# Mutating a nanobody against phosphoglucosamine mutase

The target is phosphoglucosamine mutase from Thermosulfurimonas dismutans, possibly a single domain of it: MSVPQVLKNVKVKVKKPLDEIEGLSEKVRSIKEMLGDKGRILVRPSGTEPKYRVMVEGEDRGFIEELAEEVADFIKQRLC

The starting binder is a nanobody: EVQLVESGGGLVQAGGSLRLSCVASGITQPLKFMAWYRQPPGNERDWVATILSGFSRGADSVKGRFTVSRDNAKNTLYLQMNSLEPEDTATYYCWDLNRQIWGQGTLVTVSS

Computed backbone of the complex, before any changes:
Amino acid sequence: MSVPQVLKNVKVKVKKPLDEIEGLSEKVRSIKEMLGDKGRILVRPSGTEPKYRVMVEGEDRGFIEELAEEVADFIKQRLC
Amino acid sequence: EVQLVESGGGLVQAGGSLRLSCVASGITQPLKFMAWYRQPPGNERDWVATILSGFSRGADSVKGRFTVSRDNAKNTLYLQMNSLEPEDTATYYCWDLNRQIWGQGTLVTVSS
């Protein structure tokens, strides 16, 4: 049985390399620590559109939904 | 200006307990995603525990011994530390995950 997954698409005005979004790497690292080896998080730019994809995997759907929404909001706050 | 101020640190014998507080001032929205980190002398800052809207998680090294909680009426984050060990000696910091701000820290020293 597959592990629950949440996917958020985040529309932005200005697309930046991930390492130029201040604070994002620290936020992702904190979330990785929370997920441990039972889940994962991936953030990457979408193809040609000014969007980012945020994916969070884990055993508790409510928990990973909160994490994904927090990251999505963080990106919007920086890039919109 | 938003500020986080930790308190409750001190000297305690191994096996003892302490409760740390982190009071937020200058906020217009409730605390949401908050974390505790600690920095042992001469080492890097390590994650201790995080609290979200309805969930919390702690690092394996403190699991079962430390409990994070929040009182939104007082804009305060707590860390209840039980069964303290000398390796828990560190300066403890609260971290606002959403606003990306740190407190100044409170020192906890655990003696054997």
């Amino acid at each position: 049985m597959s592990v629950p997954q949440v996917l958020k698409n985040v529309k932005v005005k200005v697309k930046k390399p991930l390492d130029e979004i201040e604070g994002l790497s620290e936020k992702v690292r904190s979330i990785k620590e929370m997920l441990g080896d039972k889940g994962r998080i991936l953030v990457r730019p979408s193809g040609t559109e000014p969007k980012y994809r945020v994916m969070v995997e884990g055993e508790d759907r409510g928990f990973i939904e909160e994490l994904a929404e927090e990251v999505a909001d963080f990106i919007k706050q920086r890039l919109c | 200006e938003v500020q986080l101020v930790e308190s409750g640190g001190g000297l305690v014998q191994a096996g003892g307990s302490l409760r740390l507080s982190c009071v937020a001032s200058g906020i217009t929205q409730p605390l949401k995603f908050m974390a505790w980190y600690r920095q042992p002398p001469g080492n890097e800052r390590d994650w201790v525990a995080t609290i979200l809207s309805g969930f919390s998680r702690g690092a394996d090294s403190v699991k079962g011994r430390f409990t994070v909680s929040r009182d939104n009426a007082k804009n305060t984050l707590y860390l209840q530390m039980n069964s303290l060990e000398p390796e828990d000696t560190a300066t403890y910091y609260c971290w606002d995950l959403n606003r990306q701000i740190w407190g100044q820290g409170t020192l906890v020293t655990v003696s054997s």

The site comprises the target's helical residues E26, K27, R29, S30, I31, E33, M34, G62, F63, E66, L67, E70 and F74, with loop residues G23, K38, E59 and D60. Numbering is sequential along each chain, rather than by an antibody scheme.

All structures and binding effects here are model predictions, and experiments might show otherwise. Each step mutates the incumbent, the best design so far, and is compared with it.

## Step 1

Problem: What does F33P+T50Q, in the binder's CDR1 and CDR2, do?

Solution: The predicted effect is strongly negative. F33 originally rests against target E70 and T50 against target M34, but the mutant cannot be docked reliably. Neither mutation can be blamed individually.

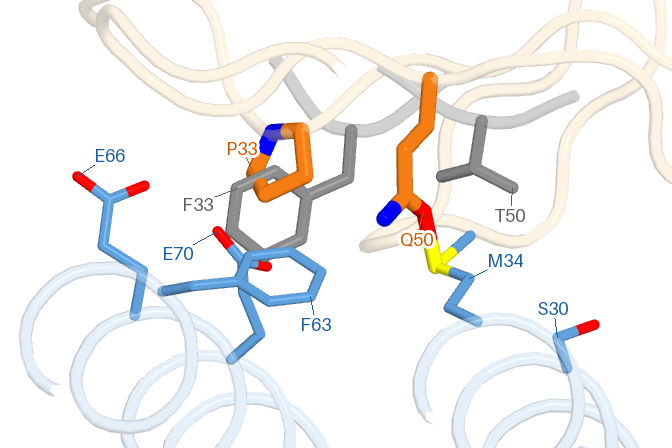
F33P+T50Q near target M34 and E70, with old side chains gray, new ones orange and target residues blue. The close-ups each come from a single predicted structure, whose polar contacts are dashed; only those that persist from model to model count as bonds in the text.

## Step 2

Problem: How does R57E+N98R, in CDR2 and CDR3, fare?

Solution: The pair is predicted to be tolerated, with no clear gain, so the incumbent stays. N98 only grazes the target, whereas R98 forms a salt bridge with target E70. E57 keeps contact with target F63 but brings negative charge near target D60. Attraction and repulsion may cancel.

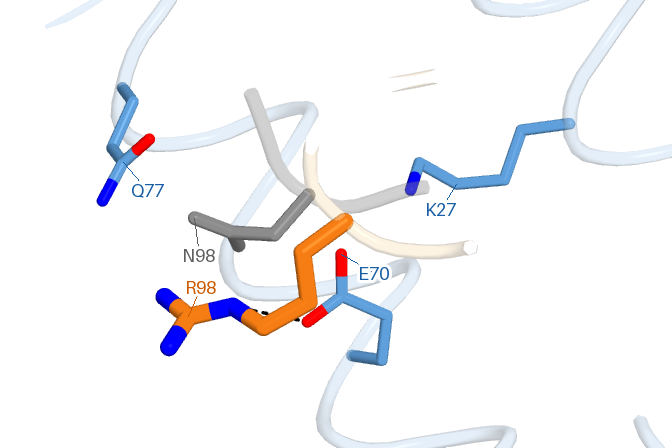
N98R with target K27, E70 and Q77.

## Step 3

Problem: What follows from T50M+L52E in CDR2?

Solution: The pair is expected to hurt. T50's contact with target M34 and L52's with target F63, E66 and L67 give way to an uncertain binding mode. A carboxylate plausibly suits this hydrophobic and acidic patch poorly, but the mutations are not separated.

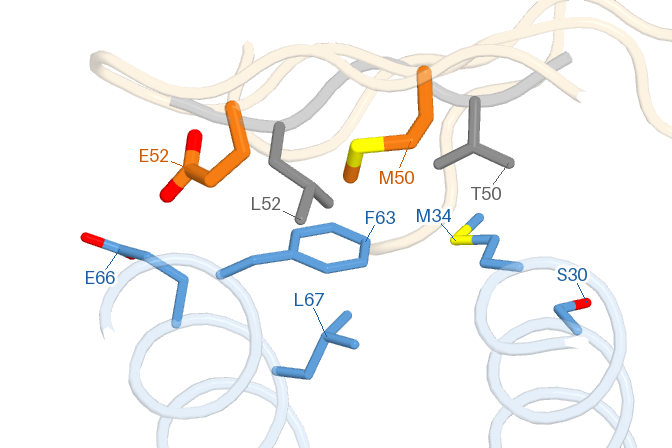
T50M+L52E with target M34, F63, E66 and L67.

## Step 4

Problem: What does N98R do alone?

Solution: The modelled interaction gets much stronger, and this design becomes the incumbent. R98 again lies against target E70 and pairs with its charge. Binder R57 gains a salt bridge to target E59, and T50 reaches target F63. This suggests that R57E erased the benefit in step 2.

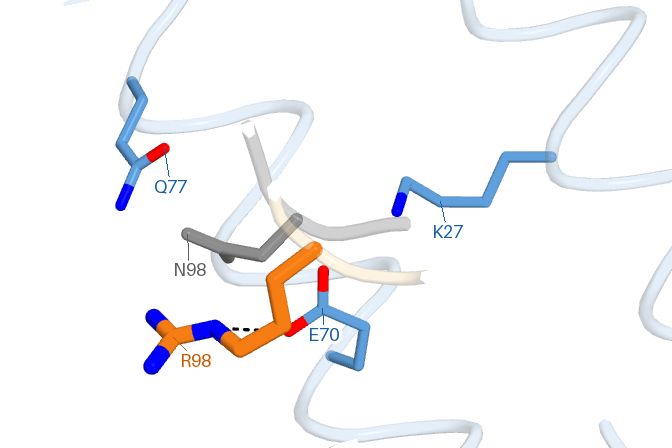
N98R beside target K27, E70 and Q77.

## Step 5

Problem: How does L52M in CDR2 compare?

Solution: It is computed to be unfavorable. Methionine touches target F63, E66 and L67 just as leucine does, so the contacts do not explain the loss.

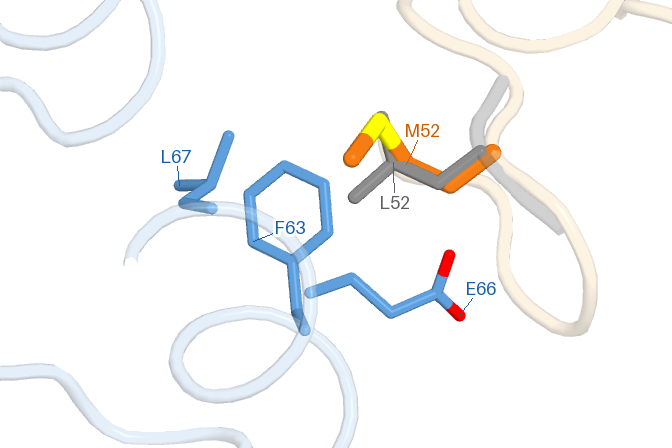
L52M with target F63, E66 and L67.

## Step 6

Problem: What happens with G54I+L97Y, in CDR2 and CDR3?

Solution: The pair is predicted to be severely damaging. In the incumbent, G54 and L97 make backbone hydrogen bonds with target E66 and K27, respectively. The mutant has no dependable placement, and either larger side chain might be responsible.

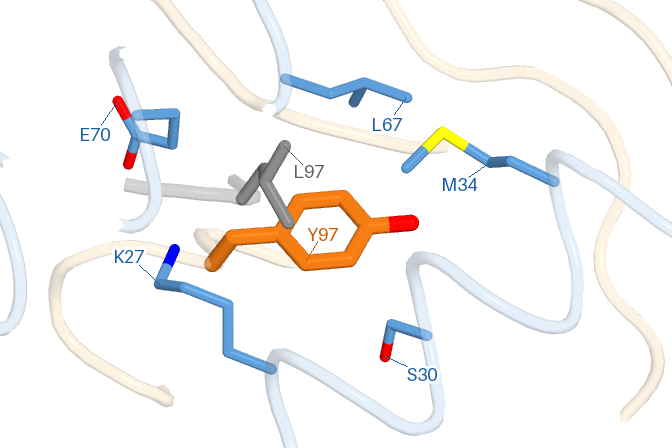
L97Y with target K27, S30, M34, L67 and E70.

## Step 7

Problem: What is the effect of T50S in CDR2?

Solution: The modelled interaction gets weaker. Serine, lacking threonine's methyl group, keeps target M34 but loses F63, and binder S53 and G54 lose their backbone bonds to target E66. New salt bridges from binder K32 to target E66 and E70 apparently fail to compensate.

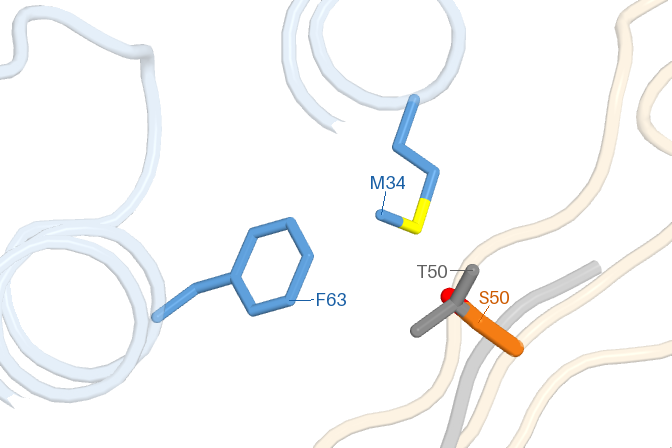
T50S with target M34 and F63.

## Step 8

Problem: How does L97K in CDR3 fare?

Solution: It is expected to hurt. L97's backbone bond to target K27 disappears, and lysine only brushes K27 and S30, perhaps repelled by the former. The binder shifts, and its framework residues Y37 and W47 lose target E33, with W47 also leaving M34.

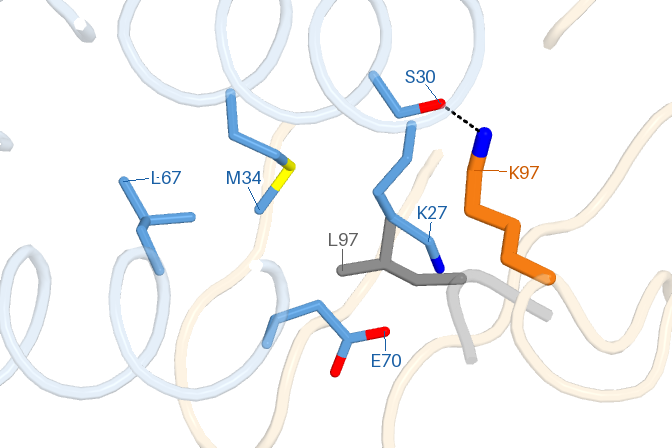
L97K with target K27, S30, M34, L67 and E70.

## Step 9

Problem: What does F55H in CDR2 do?

Solution: It is predicted to be advantageous and is carried forward. Phenylalanine simply lies against target G62, F63 and E66. Histidine keeps G62 and F63 while hydrogen bonding to E66 through both backbone and side chain, which likely suits that carboxylate better.

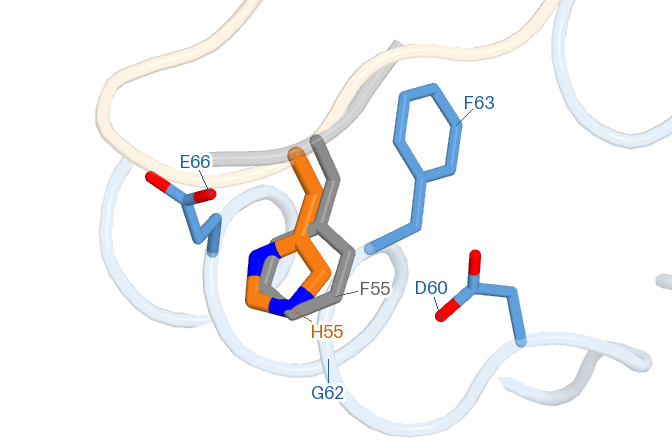
F55H with target D60, G62, F63 and E66.

## Step 10

Problem: What follows from R57Y in CDR2?

Solution: The modelled interaction gets much weaker. Tyrosine touches target D60 and F63 but gives up arginine's salt bridge to E59 and hydrogen bond to the M34 backbone. Binder W47, L52 and H55 also lose contacts. This acidic loop seems to prefer a positive neighbor.

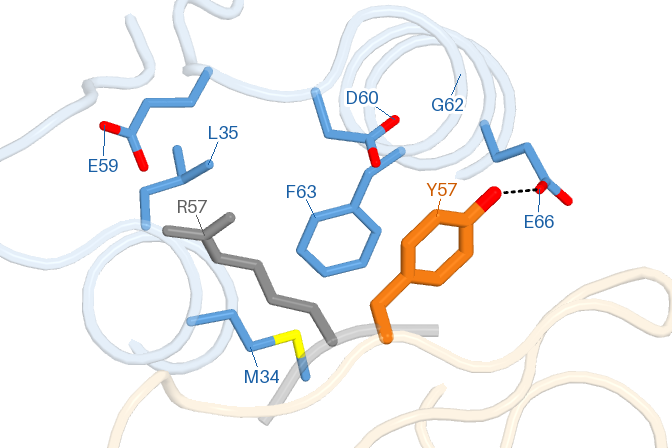
R57Y with target M34, E59, D60 and F63.

## Step 11

Problem: How does F33H+H55N, in CDR1 and CDR2, compare?

Solution: The predicted effect is positive, and both mutations enter the incumbent. H33 hydrogen bonds to target E70, which phenylalanine only touched. N55 retains histidine's contacts and adds a hydrogen bond to the target's G62 backbone. Binder R98 also gains a salt bridge to target D73. The credit cannot be divided.

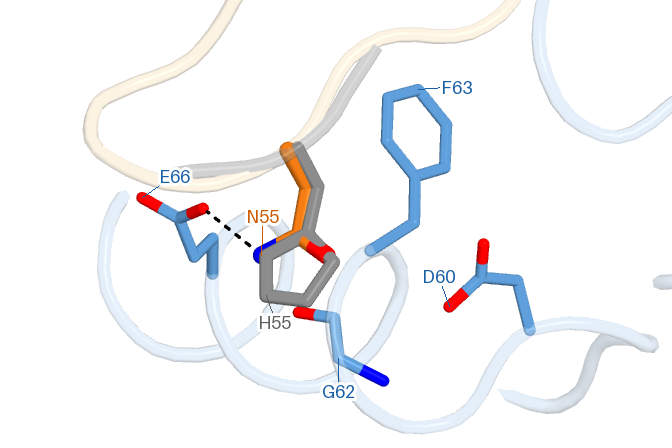
H55N with target D60, G62, F63 and E66.

## Step 12

Problem: What happens with N55Y in CDR2?

Solution: It is computed to be unfavorable. Tyrosine covers target G62, F63 and E66 and keeps the backbone bond to E66, but asparagine's side-chain bonds to G62 and E66 vanish. Together with step 9, this suggests that a compact hydrogen-bond donor fits best.

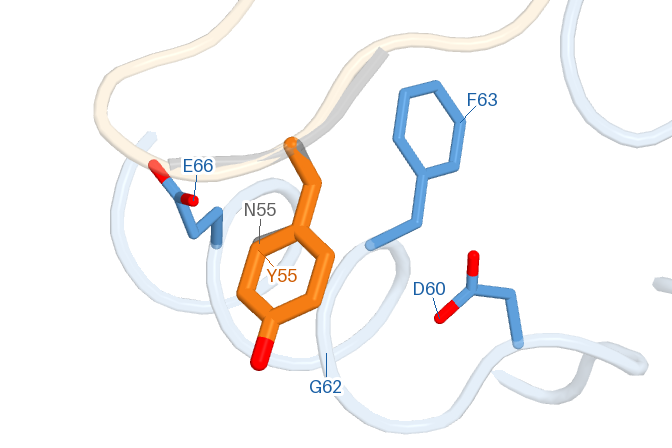
N55Y with target D60, G62, F63 and E66.

## Step 13

Problem: What does T50Y+G54Y in CDR2 do?

Solution: The predicted effect is strongly negative. Y50 still touches target M34 and F63, and Y54 keeps its backbone bond to E66 while adding contact there. However, binder W47 loses target M34 and N55 no longer rests on G62. Crowding by either ring is possible.

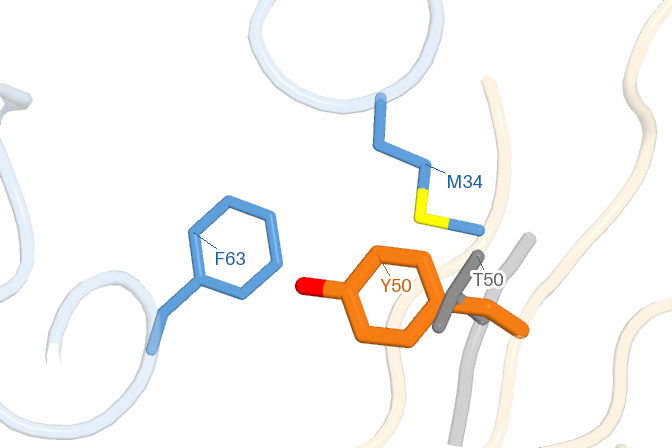
T50Y with target M34 and F63.

## Step 14

Problem: How does Q100I in CDR3 fare?

Solution: The modelled interaction gets stronger, making this the incumbent. Glutamine touches only target K27, while isoleucine nestles among G23, E26, K27 and F74, probably burying more nonpolar surface. Binder Y37 trades its hydrogen bond to target E33 for one to the S30 backbone, and R98 loses its bridge to D73.

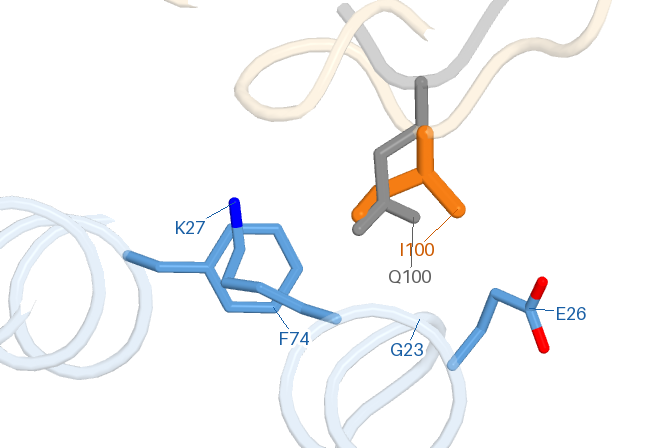
Q100I with target G23, E26, K27 and F74.

## Step 15

Problem: What is the effect of L52I in CDR2?

Solution: It is predicted to be damaging. Isoleucine keeps target F63, E66 and L67, but binder S53 and G54 lose their backbone bonds to E66, although S53 finds another hydrogen bond there. N55 loses its bond to target G62. With methionine also falling short, leucine's particular shape seems to matter.

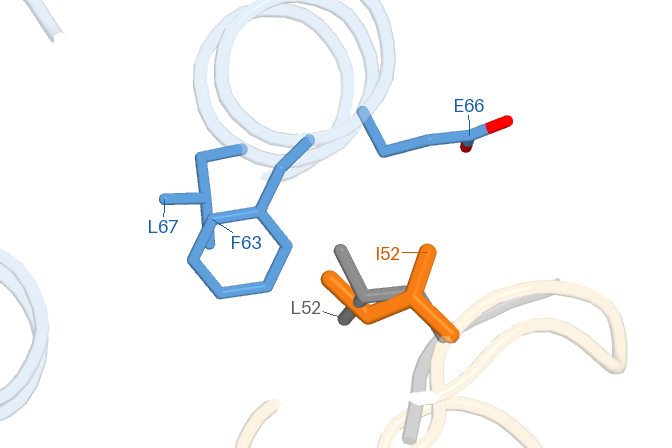
L52I with target F63, E66 and L67.

## Step 16

Problem: What follows from W95N in CDR3?

Solution: It is expected to hurt badly. Tryptophan lies across target E26 and S30 and hydrogen bonds to S30, whereas asparagine makes no lasting contact. Binder Y37 also stops resting against target S30 and E33, suggesting that the large ring supports this whole patch.

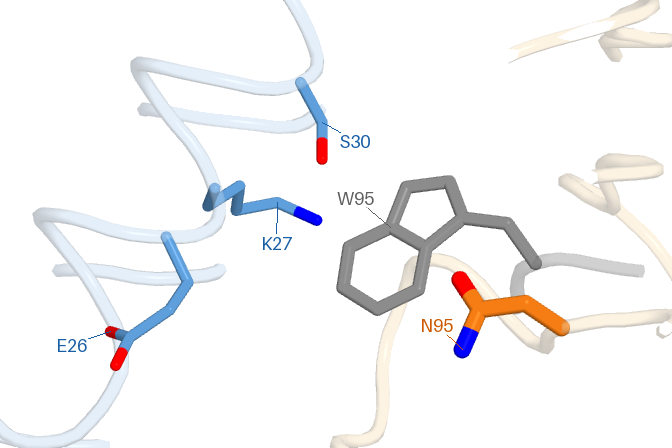
W95N with target E26, K27 and S30.

## Step 17

Problem: How does H33N in CDR1 compare?

Solution: The modelled interaction gets weaker. Both residues hydrogen bond to target E70, so the cause may be indirect: binder W95 loses target E26 and its bond to S30, touching K27 instead, while L97 loses its packing against K27.

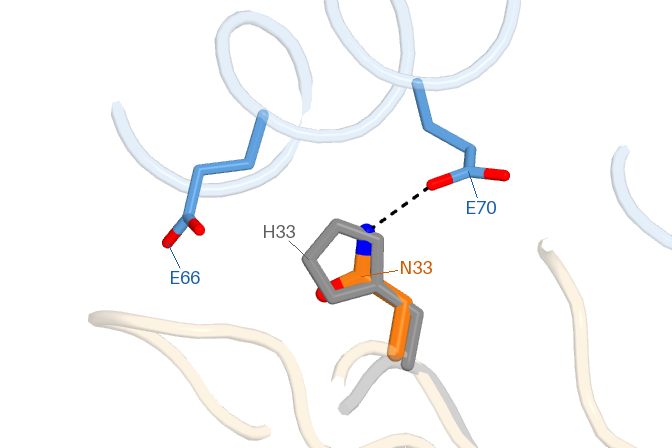
H33N with target E66 and E70.

## Step 18

Problem: What does R57K in CDR2 do?

Solution: It is predicted to be tolerated, and the incumbent stays. Lysine keeps target F63 but lacks arginine's salt bridges to E59 and D60. Given the results with glutamate and tyrosine, positive charge may matter more than any specific bridge.

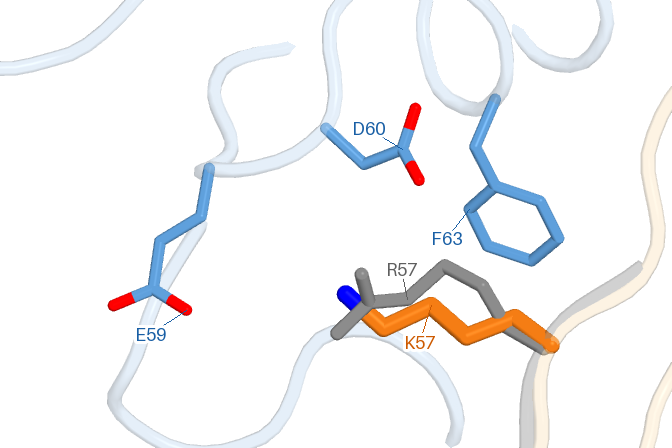
R57K with target E59, D60 and F63.

## Step 19

Problem: What happens with S53G+G58Y in CDR2?

Solution: The pair is computed to be unfavorable. G53 loses serine's backbone bond to target E66, and position 58 makes no persistent contact before or after. Binder Y37 loses target S30, and R45 its salt bridge to E26. Neither mutation is isolated.

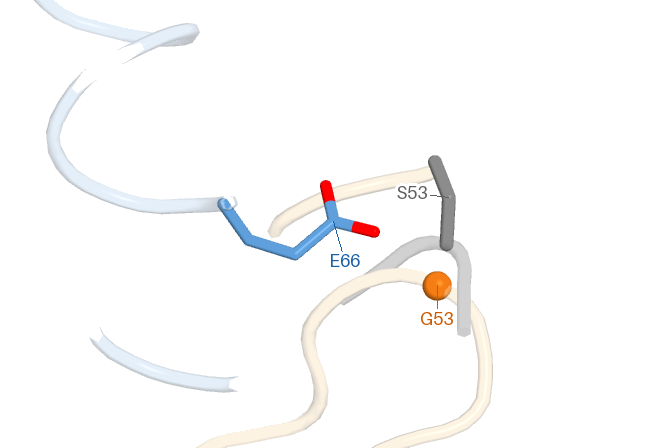
S53G with target E66.

## What the target wants

The best design comes from step 14 and carries F33H+F55N+N98R+Q100I. Its modelled interaction is much stronger than the starting design's, with a confidently predicted interface: EVQLVESGGGLVQAGGSLRLSCVASGITQPLKHMAWYRQPPGNERDWVATILSGNSRGADSVKGRFTVSRDNAKNTLYLQMNSLEPEDTATYYCWDLRRIIWGQGTLVTVSS

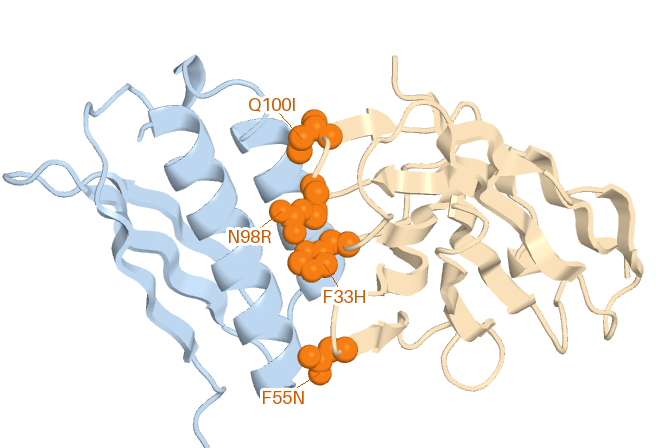
The final complex, with the target pale blue, the binder pale orange and side chains that differ from the start as orange spheres.

The predictions favor positive charge facing the target's acids: arginine at binder 98 for E70, and arginine or lysine at 57 near E59 and D60. They also favor compact hydrogen-bond donors, with histidine at binder 33 for target E70 and asparagine or histidine at 55 for E66. The backbone of binder S53 and G54 holds E66 as well.

For packing, they favor binder T50 against target M34 and F63, L52 against F63 and L67, W95 over E26 and S30, L97 beside K27 and I31, and I100 near F74. Framework residues Y37, R45 and W47 add contacts along the target's helix from E26 to M34.

The predictions argue against glutamate or tyrosine at binder 57, tyrosine at 55, lysine at 97 and asparagine at 95. Enlarging 50 or 54 looks risky, though it is tested only in paired mutations. Even conservative swaps such as T50S, L52I and L52M are expected to hurt.